The surface that this antibody Fv covers on the bacterial probable Fe(2+)-trafficking protein is built from helices and their neighbouring loops. Leucines, isoleucines and a tryptophan form a hydrophobic patch, accompanied by charged and amide side chains.

Target sequence: MARMVHCVKLGREAEGLEKPPLKGEVGKRIFENVSKDAWRMWLEHSKMLINEYRLDLISEAGQRIWMTELDKYFFSGGTEAAQPPPDYVAPKDKQE

Starting Fv: VH: QVQLVQSGAEVKKPGSSVKVSCKASGGTSPLKSISWVRQAPGQGLEWMGGIIIVVNLINYAQKFQGRVTITADESSAYMELSSLRSEDTAVYYCATRPNTPGIRAFAYWGQGTLVTVSS VL: DIQMTQSPSTLSASVGDRVTITCRASQNIDDELAWYQQKPGKAPNLLIYKASTLFTGVPSRFSGSGSGTEFTLTISSLQPDDLATYYCQQDYTGSTFGQGTKVEVK

Folding the sequences together gives this model.
């Protein structure tokens, strides 16, 4: 029988992830509070964000935006809605 | 300069699985991403999937969705291909981009791992 | 997945010739295209990234151009060391390689 969690995104009991999807406290929080289906929904949503903002996730700035949007998506964010900083420029989108 | 060293050649039977490893050395910082690319004898390059390690974001090529599993940490990456068939006979490469943001091309490649699938 | 189509599949040329290889993407990929050279038994080598930027250590006879859906790799004067198979690759979303262009001596 699959491990069940109360999924904060779906608002009901649902099948949980088999292991934390990320390291550290954010990974534990997702593991405890986010279902497999909701995580899949986030991954699809995040692909749209990556493409729209041309995020480069090996960069610290790109990672920070991605993590902030993750927190907003599941936990209503501990801060204002995460947006790219006004001066964020996706690597290789501009020829300068 | 990153060097990627892969595990040795393998001979597998149809229906089994193979797991190929890729270890980074000589670099100044941890692996941030890895991709897996294969090449069947006499054929072209075929991207299988990749991982952005720090965010554990994995993309698989549609052809391999459901049969491939990519895992990694800051020093090593693994690709497991299940339900092997003779068509899966190929050289399997790991490859990574430079740690420079904005450069997405694969600058560093492993030496390749030959996987032979035969009865 | 984005499809990448190279032409020609095989190209015969003499040393000193100007060689042109084309690559077409099935949808707009901006300039997120790379070119690789591969010799038998070896891993591919990166030549060009972002459509036109020469990778460190690559001879200046190699150049790339294009954006959107049409891209070109040019070797201004073919050398014997350039006999290889060439691949384009999109890295706009996921990744896809073209089928390759084998360059042979005439």
């Amino acid at each position: 029988m699959a491990r069940m969690v109360h999924c904060v995104k779906l608002g009901r009991e649902a099948e949980g992830l088999e292991k934390p999807p990320l390291k550290g406290e954010v990974g534990k929080r997702i593991f405890e509070n986010v279902s497999k289906d909701a995580w899949r929904m986030w991954l699809e949503h995040s692909k749209m964000l990556i493409n729209e903002y041309r995020l480069d996730l090996i960069s610290e700035a790109g990672q920070r935006i991605w993590m902030t949007e993750l927190d907003k998506y599941f936990f209503s964010g501990g801060t204002e809605a995460a947006q790219p900083p006004p001066d964020y420029v996706a690597p290789k989108d501009k020829q300068e | 300069q990153v060097q990627l060293v892969q595990s040795g050649a393998e001979v597998k039977k149809p229906g089994s699985s193979v797991k190929v490893s890729c270890k980074a050395s000589g670099g100044t910082s941890p692996l941030k991403s890895i991709s897996w690319v294969r090449q069947a004898p006499g054929q072209g390059l075929e991207w299988m999937g990749g991982i952005i390690i720090v965010v554990n974001l994995i993309n698989y090529a549609q052809k391999f969705q459901g049969r491939v599993t990519i895992t990694a940490d800051e020093s090593s990456a693994y690709m497991e291909l299940s339900s092997l068939r003779s068509e899966d006979t190929a050289v399997y490469y790991c490859a990574t981009r430079p740690n420079t943001p904005g450069i997405r091309a694969f600058a560093y490649w492993g030496q390749g791992t030959l996987v032979t699938v035969s009865s | 997945d984005i499809q990448m189509t190279q032409s020609p599949s095989t190209l015969s040329a003499s040393v000193g010739d100007r060689v042109t290889i084309t690559c077409r993407a099935s949808q707009n990929i901006d300039d997120e295209l790379a070119w690789y050279q591969q010799k038998p038994g070896k891993a591919p080598n990166l030549l060009i990234y972002k459509a036109s930027t020469l990778f460190t250590g690559v001879p200046s006879r190699f150049s790339g151009s294009g954006s959107g859906t049409e891209f070109t790799l040019t070797i201004s004067s073919l050398q014997p060391d350039d006999l290889a198979t060439y691949y384009c690759q999109q890295d706009y979303t996921g990744s896809t390689f073209g089928q390759g262009t084998k360059v042979e001596v005439k």

Binder residues are marked HC (heavy chain) or LC (light chain), unmarked residues belong to the target, and numbering is sequential along each chain. All structures and effects on binding come from computation, not measurement.

Initially, CDR-H2 lays aliphatic side chains against Leu43, Leu57, Gln63 and Trp66. CDR-H3 meets the loop around Asp56 and Ile58, while the light chain reaches Arg54. Each mutant is made from, and compared with, the best design so far, called the reference.

The interaction between the target and the HC P101Y mutant is predicted to suffer greatly. HC Pro101 in CDR-H3 rests against Ser59 and Pro91, whereas the tyrosine version yields no reliable complex. The larger ring may not fit, or the loop may need the backbone restraint of proline.

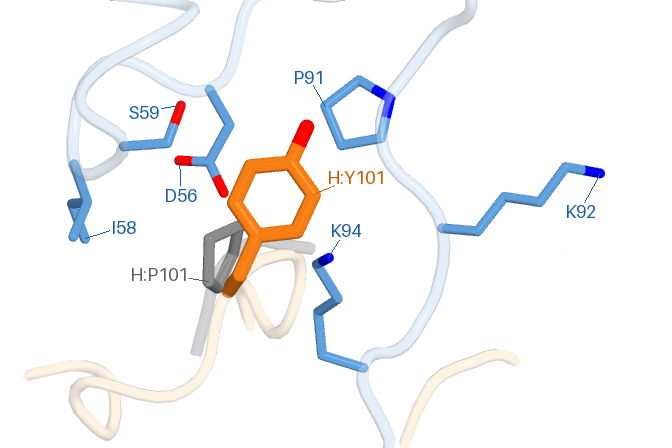
HC P101Y, with the old side chain gray, the new one orange and target residues, including Ser59 and Pro91, blue. Throughout, dashed lines are the polar contacts of just the one model drawn; some don't hold up in repeat predictions, and the text doesn't count them.

In predicted binding, HC N59Q with LC Y92M is a step backward from the reference. HC Asn59 in CDR-H2 only grazes Lys47, and glutamine holds no lasting contact. In CDR-L3, LC Tyr92 lies against Arg54, while methionine merely brushes Asn51. Aromatic rings pair well with arginine's flat, cationic end, making this the likelier loss.

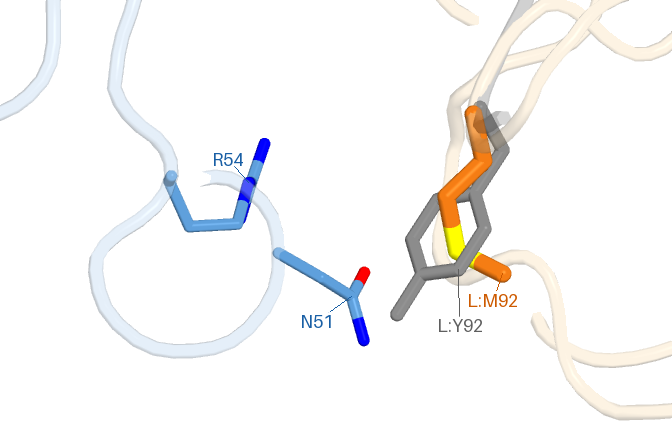
LC Y92M beside Asn51 and Arg54.

HC R97E, within CDR-H3, strongly disfavors modelled binding. HC Arg97 forms a salt bridge with Asp56 and leans on Ile58; with glutamate, the Fv cannot be placed confidently. The charge reversal presumably turns attraction to Asp56 into repulsion, and the shorter side chain offers Ile58 less surface.

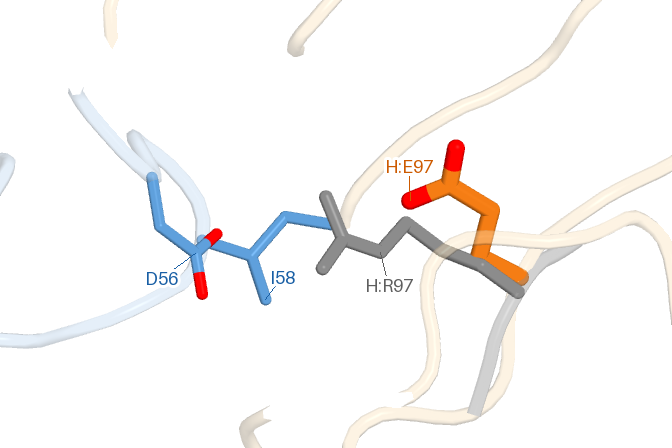
HC R97E beside Asp56 and Ile58.

With HC T100I, I103R and R104K, all in CDR-H3, the computed interaction suffers severely. In the reference, HC Thr100 skims Ile58, HC Ile103 has no regular partner, and HC Arg104 hydrogen-bonds to the Leu55 backbone near the similarly charged Arg54. The mutant has no dependable structure, so contacts cannot single out a cause.

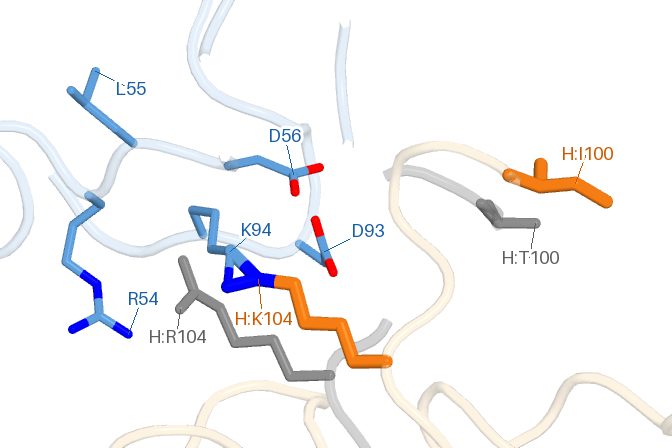
HC R104K and T100I with target residues including Arg54, Leu55 and Asp56.

Combining HC V54Q, HC T100V and LC Y92Q is a setback for predicted binding. The glutamine replacing HC Val54 in CDR-H2 still touches Gln63 and adds a hydrogen bond to it, and HC Val55 now reaches Gln63 too. HC Val100 remains peripheral, and LC Gln92 gives up the tyrosine's hold on Arg54. Because polar groups must shed water to pair, the new bond may repay little of that loss.

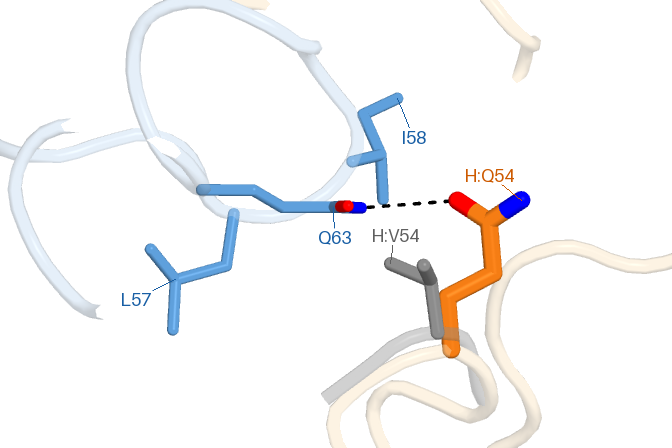
HC V54Q beside Leu57, Ile58 and Gln63.

Together, HC V54T, V55I and G102F weigh heavily against modelled binding. The two valines normally cover Gln63, Leu57 and Trp66, and the backbone of HC Gly102 hydrogen-bonds to Asp56. No trustworthy arrangement emerges for the mutant. Phenylalanine may obstruct the close approach that glycine allows, though the CDR-H2 changes could also contribute.

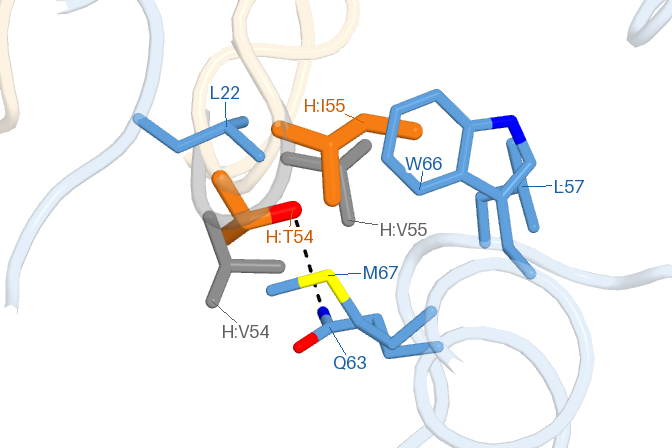
HC V55I and V54T with target residues including Leu57, Gln63 and Trp66.

The HC I52Y, N99Y and P101G mutant is expected to interact less well with the target. Tyrosine extends the Leu57 contact of HC Ile52 to Ile58, and HC position 99 still only grazes Ile58. Glycine, however, abandons Ser59 and Pro91, and both HC Arg97 and HC Gly102 lose their bonds to Asp56. A more flexible CDR-H3 could explain why unmutated residues let go.

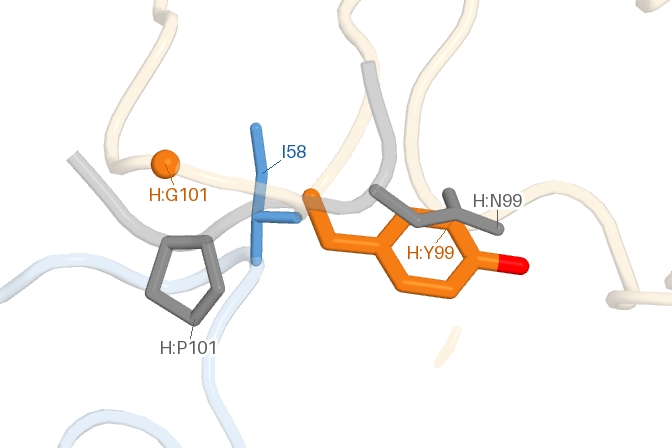
HC P101G and N99Y near Ile58, with the old binder laid onto the new pose.

In predicted binding, HC V54I with LC D91V improves on the reference and replaces it. Isoleucine sits against Gln63 as valine does, and neither residue at LC position 91 in CDR-L3 steadily touches the target. The contacts leave this gain unexplained.

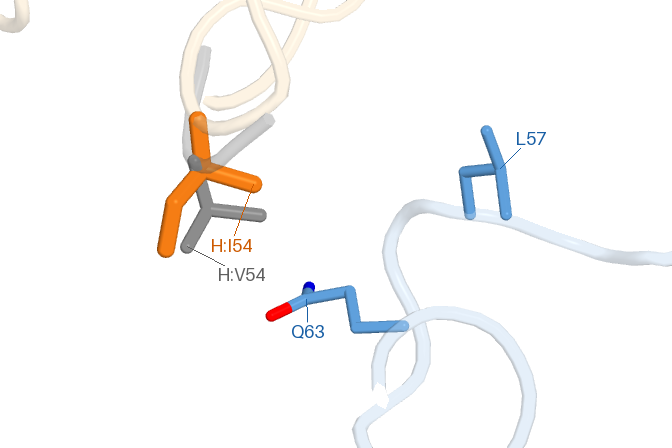
HC V54I beside Leu57 and Gln63.

HC I58P, within CDR-H2, favors modelled binding and is carried forward. Both residues hydrogen-bond to Lys47 through their backbone. Nearby, HC Leu57 recovers its contact with Leu43, while HC Val55 leaves the target's Leu57. Proline restricts backbone rotation, so it may help by holding the loop in a suitable shape.

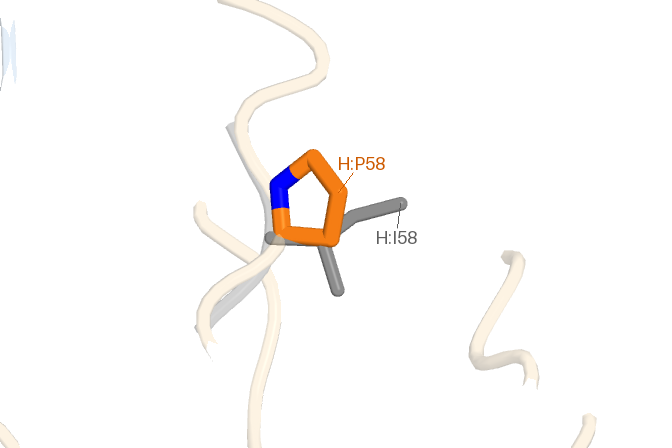
The site of HC I58P.

With HC I54T and LC Y92K, the computed interaction suffers. Threonine stays against Gln63 and hydrogen-bonds to the Leu57 backbone, but lysine loses the packing and backbone hydrogen bond that LC Tyr92 now offers Arg54. Although LC Asp30 gains a salt bridge with Arg54, HC Pro58 releases Lys47. A positive side chain is plausibly a poor substitute for a ring beside arginine.

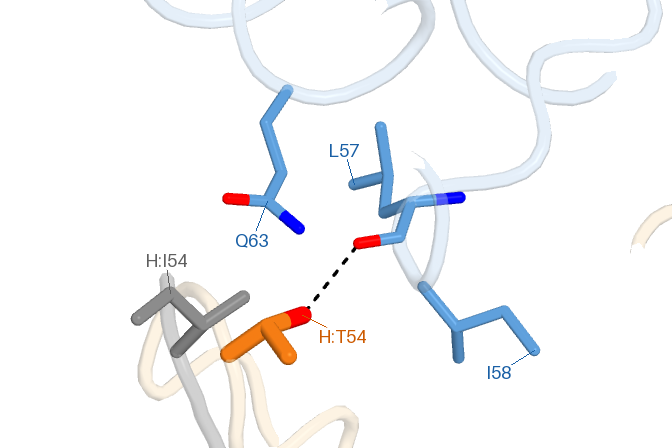
HC I54T beside Leu57, Ile58 and Gln63.

The combination of HC N56E, P58W and P98W is a long step backward in predicted binding. Glutamate forfeits the hydrogen bond from HC Asn56 to the Pro21 backbone, as expected of a side chain lacking a donor. HC Trp58 trades the Lys47 bond for contact with Leu43, and HC Trp98, like the proline it replaces, scarcely reaches Ile58. Added bulk apparently cannot offset the lost bonds and loop restraint.

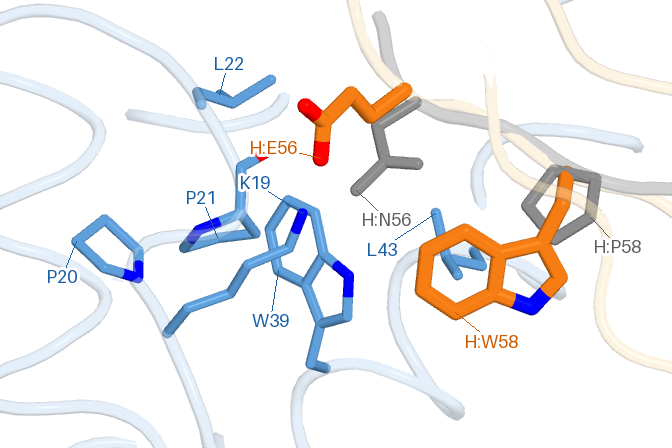
HC P58W and N56E with target residues including Pro21, Trp39 and Leu43.

HC N59E, R97Q and T100F together strongly disfavor modelled binding. Neutral glutamine loses the Asp56 salt bridge and most of the Ile58 contact. HC Asn59, by now resting on Lys47, gives way to a glutamate without a stable partner, and the phenylalanine finds none either. Hydrogen bonds to Lys47 and Leu55 also disappear. Alongside HC R97E, this suggests that arginine contributes actively, and that merely avoiding an acid there is insufficient.

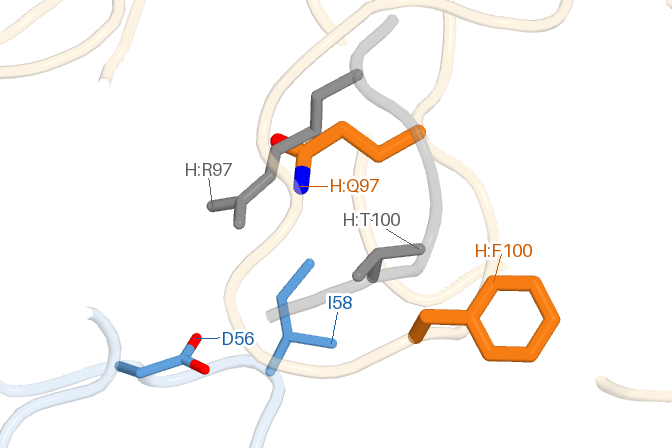
HC R97Q and T100F beside Asp56 and Ile58.

The predicted interaction between the target and the LC T53S mutant is essentially unaffected, and the reference stands. Neither threonine nor serine at this CDR-L2 position keeps contact with the target, so the missing methyl group probably matters little.

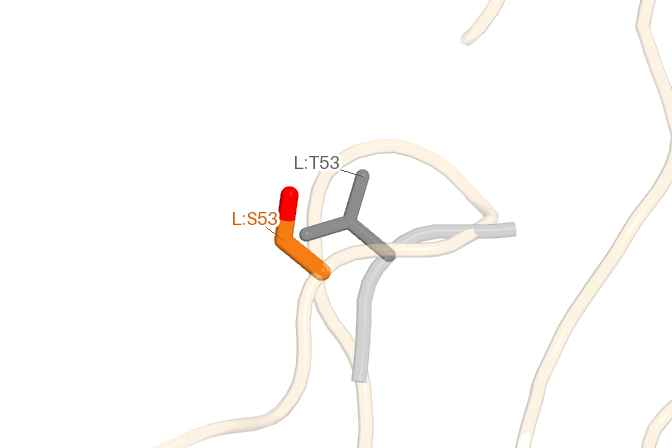
The site of LC T53S.

In computed binding, HC I54V, HC R104K and LC T93I together are an improvement, and this mutant becomes the reference. The restored valine keeps Gln63, and HC Val55 returns to Leu57. Lysine remains near Arg54 but lacks arginine's bond to Leu55. Where LC Thr93 only brushes Asn51 and Arg54, isoleucine settles against Asn51. Closer packing may account for the gain, although no mutation is isolated.

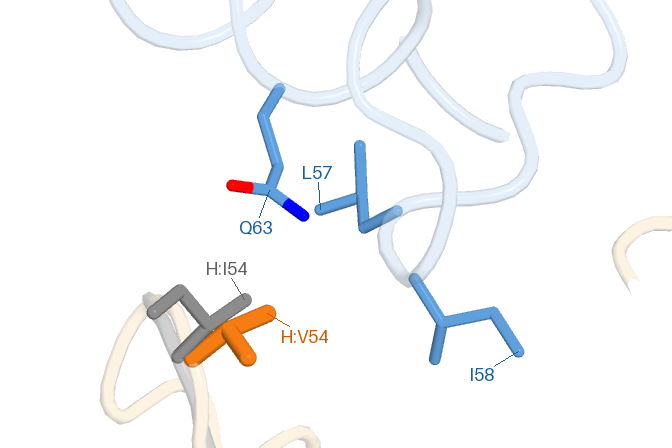
HC I54V beside Leu57, Ile58 and Gln63.

Introducing HC G102R, LC E32L and LC Y92E is highly unfavorable to predicted binding. Arginine loses glycine's backbone bond to Asp56 and only skims the stretch from Pro91 to Lys94. In CDR-L1, where LC Glu32 no longer has a steady partner, leucine meets Arg54. LC Glu92 touches Asn51 and, like LC Asp30, forms a salt bridge with Arg54. These additions seem unable to replace the glycine and tyrosine contacts.

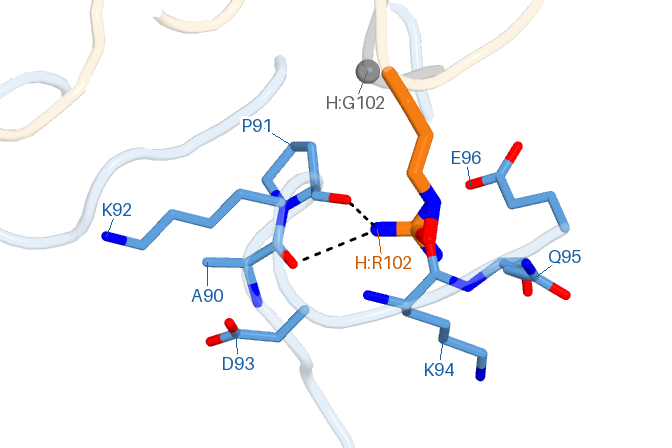
HC G102R with the target segment from Ala90 to Glu96.

With HC N99A and K104D, the modelled interaction suffers greatly. Alanine grazes Ileu58's side of the loop much as asparagine does. Aspartate removes the positive charge near Arg54 but puts a negative one near Asp56. Repulsion from this acid, which CDR-H3 grips, is the likely cost: reversing a charge to suit one neighbour can antagonize another.

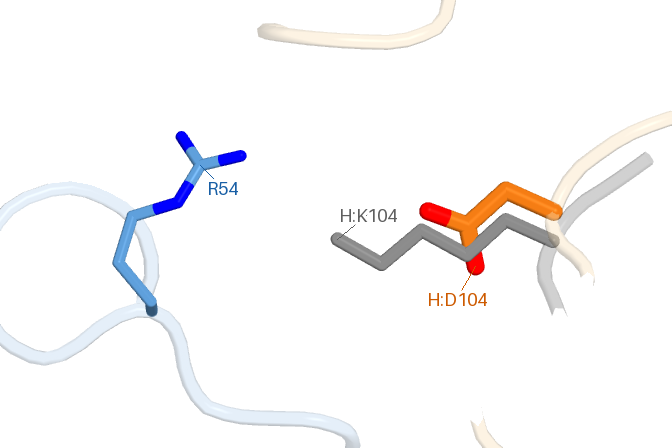
HC K104D beside Arg54.

In predicted binding, HC L57Y with P58D falls behind the reference. HC Leu57 touches Leu43 and Lys47, whereas tyrosine spreads across Leu43, Ile50, Leu57 and Trp66. Aspartate exchanges proline's backbone bond to Lys47 for a salt bridge with Arg40, and HC Asn59 now bonds to Lys47. The richer contacts do not explain the result; losing proline's rigidity might.

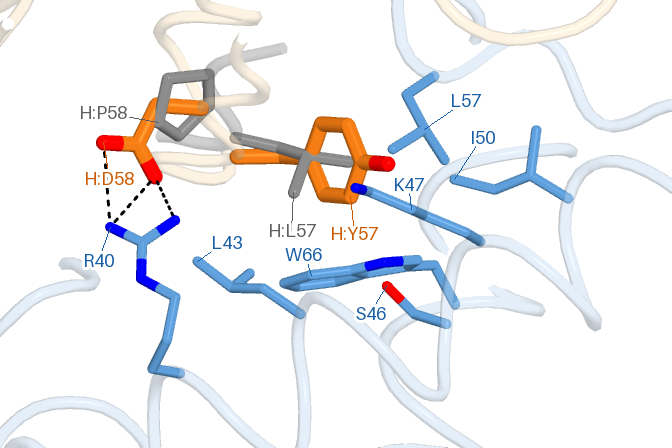
HC L57Y and P58D with target residues including Arg40, Leu43, Lys47 and Trp66.

HC I52Y, N56M and P58W, all within CDR-H2, strongly disfavor computed binding. Tyrosine again adds Ile58, but HC Val55 slips off Leu57, and methionine cannot maintain the hydrogen bond to Pro21. Tryptophan keeps the Lys47 bond this time, so that bond alone is not enough. Both mutants lacking HC Asn56 also carry HC P58W, leaving the two effects inseparable.

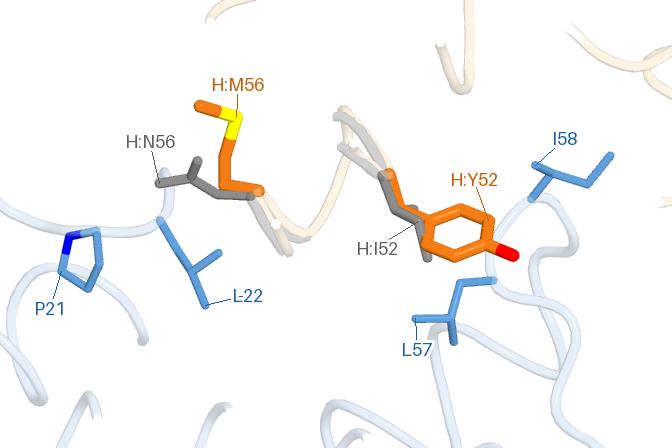
HC I52Y and N56M with Pro21, Leu22, Leu57 and Ile58.

The best design overall carries HC I58P, HC R104K, LC D91V and LC T93I, with HC position 54 back at valine. It is predicted to bind far better than the starting Fv, through a confidently modelled interface.

Final Fv: VH: QVQLVQSGAEVKKPGSSVKVSCKASGGTSPLKSISWVRQAPGQGLEWMGGIIIVVNLPNYAQKFQGRVTITADESSAYMELSSLRSEDTAVYYCATRPNTPGIKAFAYWGQGTLVTVSS VL: DIQMTQSPSTLSASVGDRVTITCRASQNIDDELAWYQQKPGKAPNLLIYKASTLFTGVPSRFSGSGSGTEFTLTISSLQPDDLATYYCQQVYIGSTFGQGTKVEVK

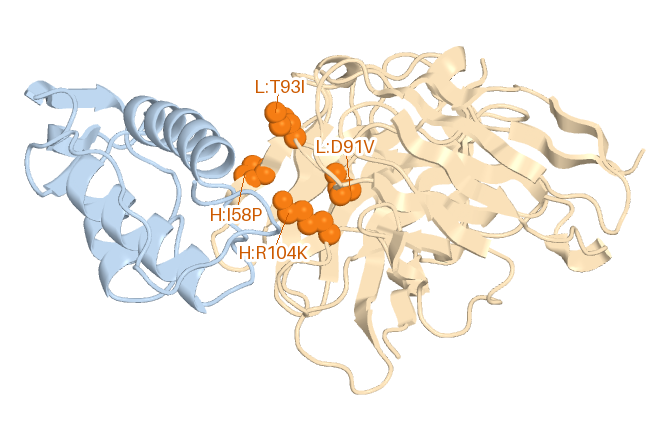
The whole final complex, with the target pale blue, the binder pale orange and side chains that differ from the start as orange spheres.

The predictions favor a binder that holds the target's Asp56 to Ser59 loop with a long cation at HC position 97 and proline at HC position 101, each supported by a single mutation, as is proline at HC position 58. Combined mutations suggest keeping HC Gly102 for its backbone bond to Asp56 and a positive side chain at HC position 104. In CDR-H2, they point to aliphatic residues at HC positions 52, 54, 55 and 57 over Leu43, Leu57, Gln63 and Trp66, with HC Asn56 donating to Pro21. In the light chain, they favor tyrosine at position 92 against Arg54 and perhaps isoleucine at 93 against Asn51. The predictions discourage acids near Asp56, bulky replacements for these loop prolines and glycine, and trading established contacts for extra salt bridges or aromatic surface.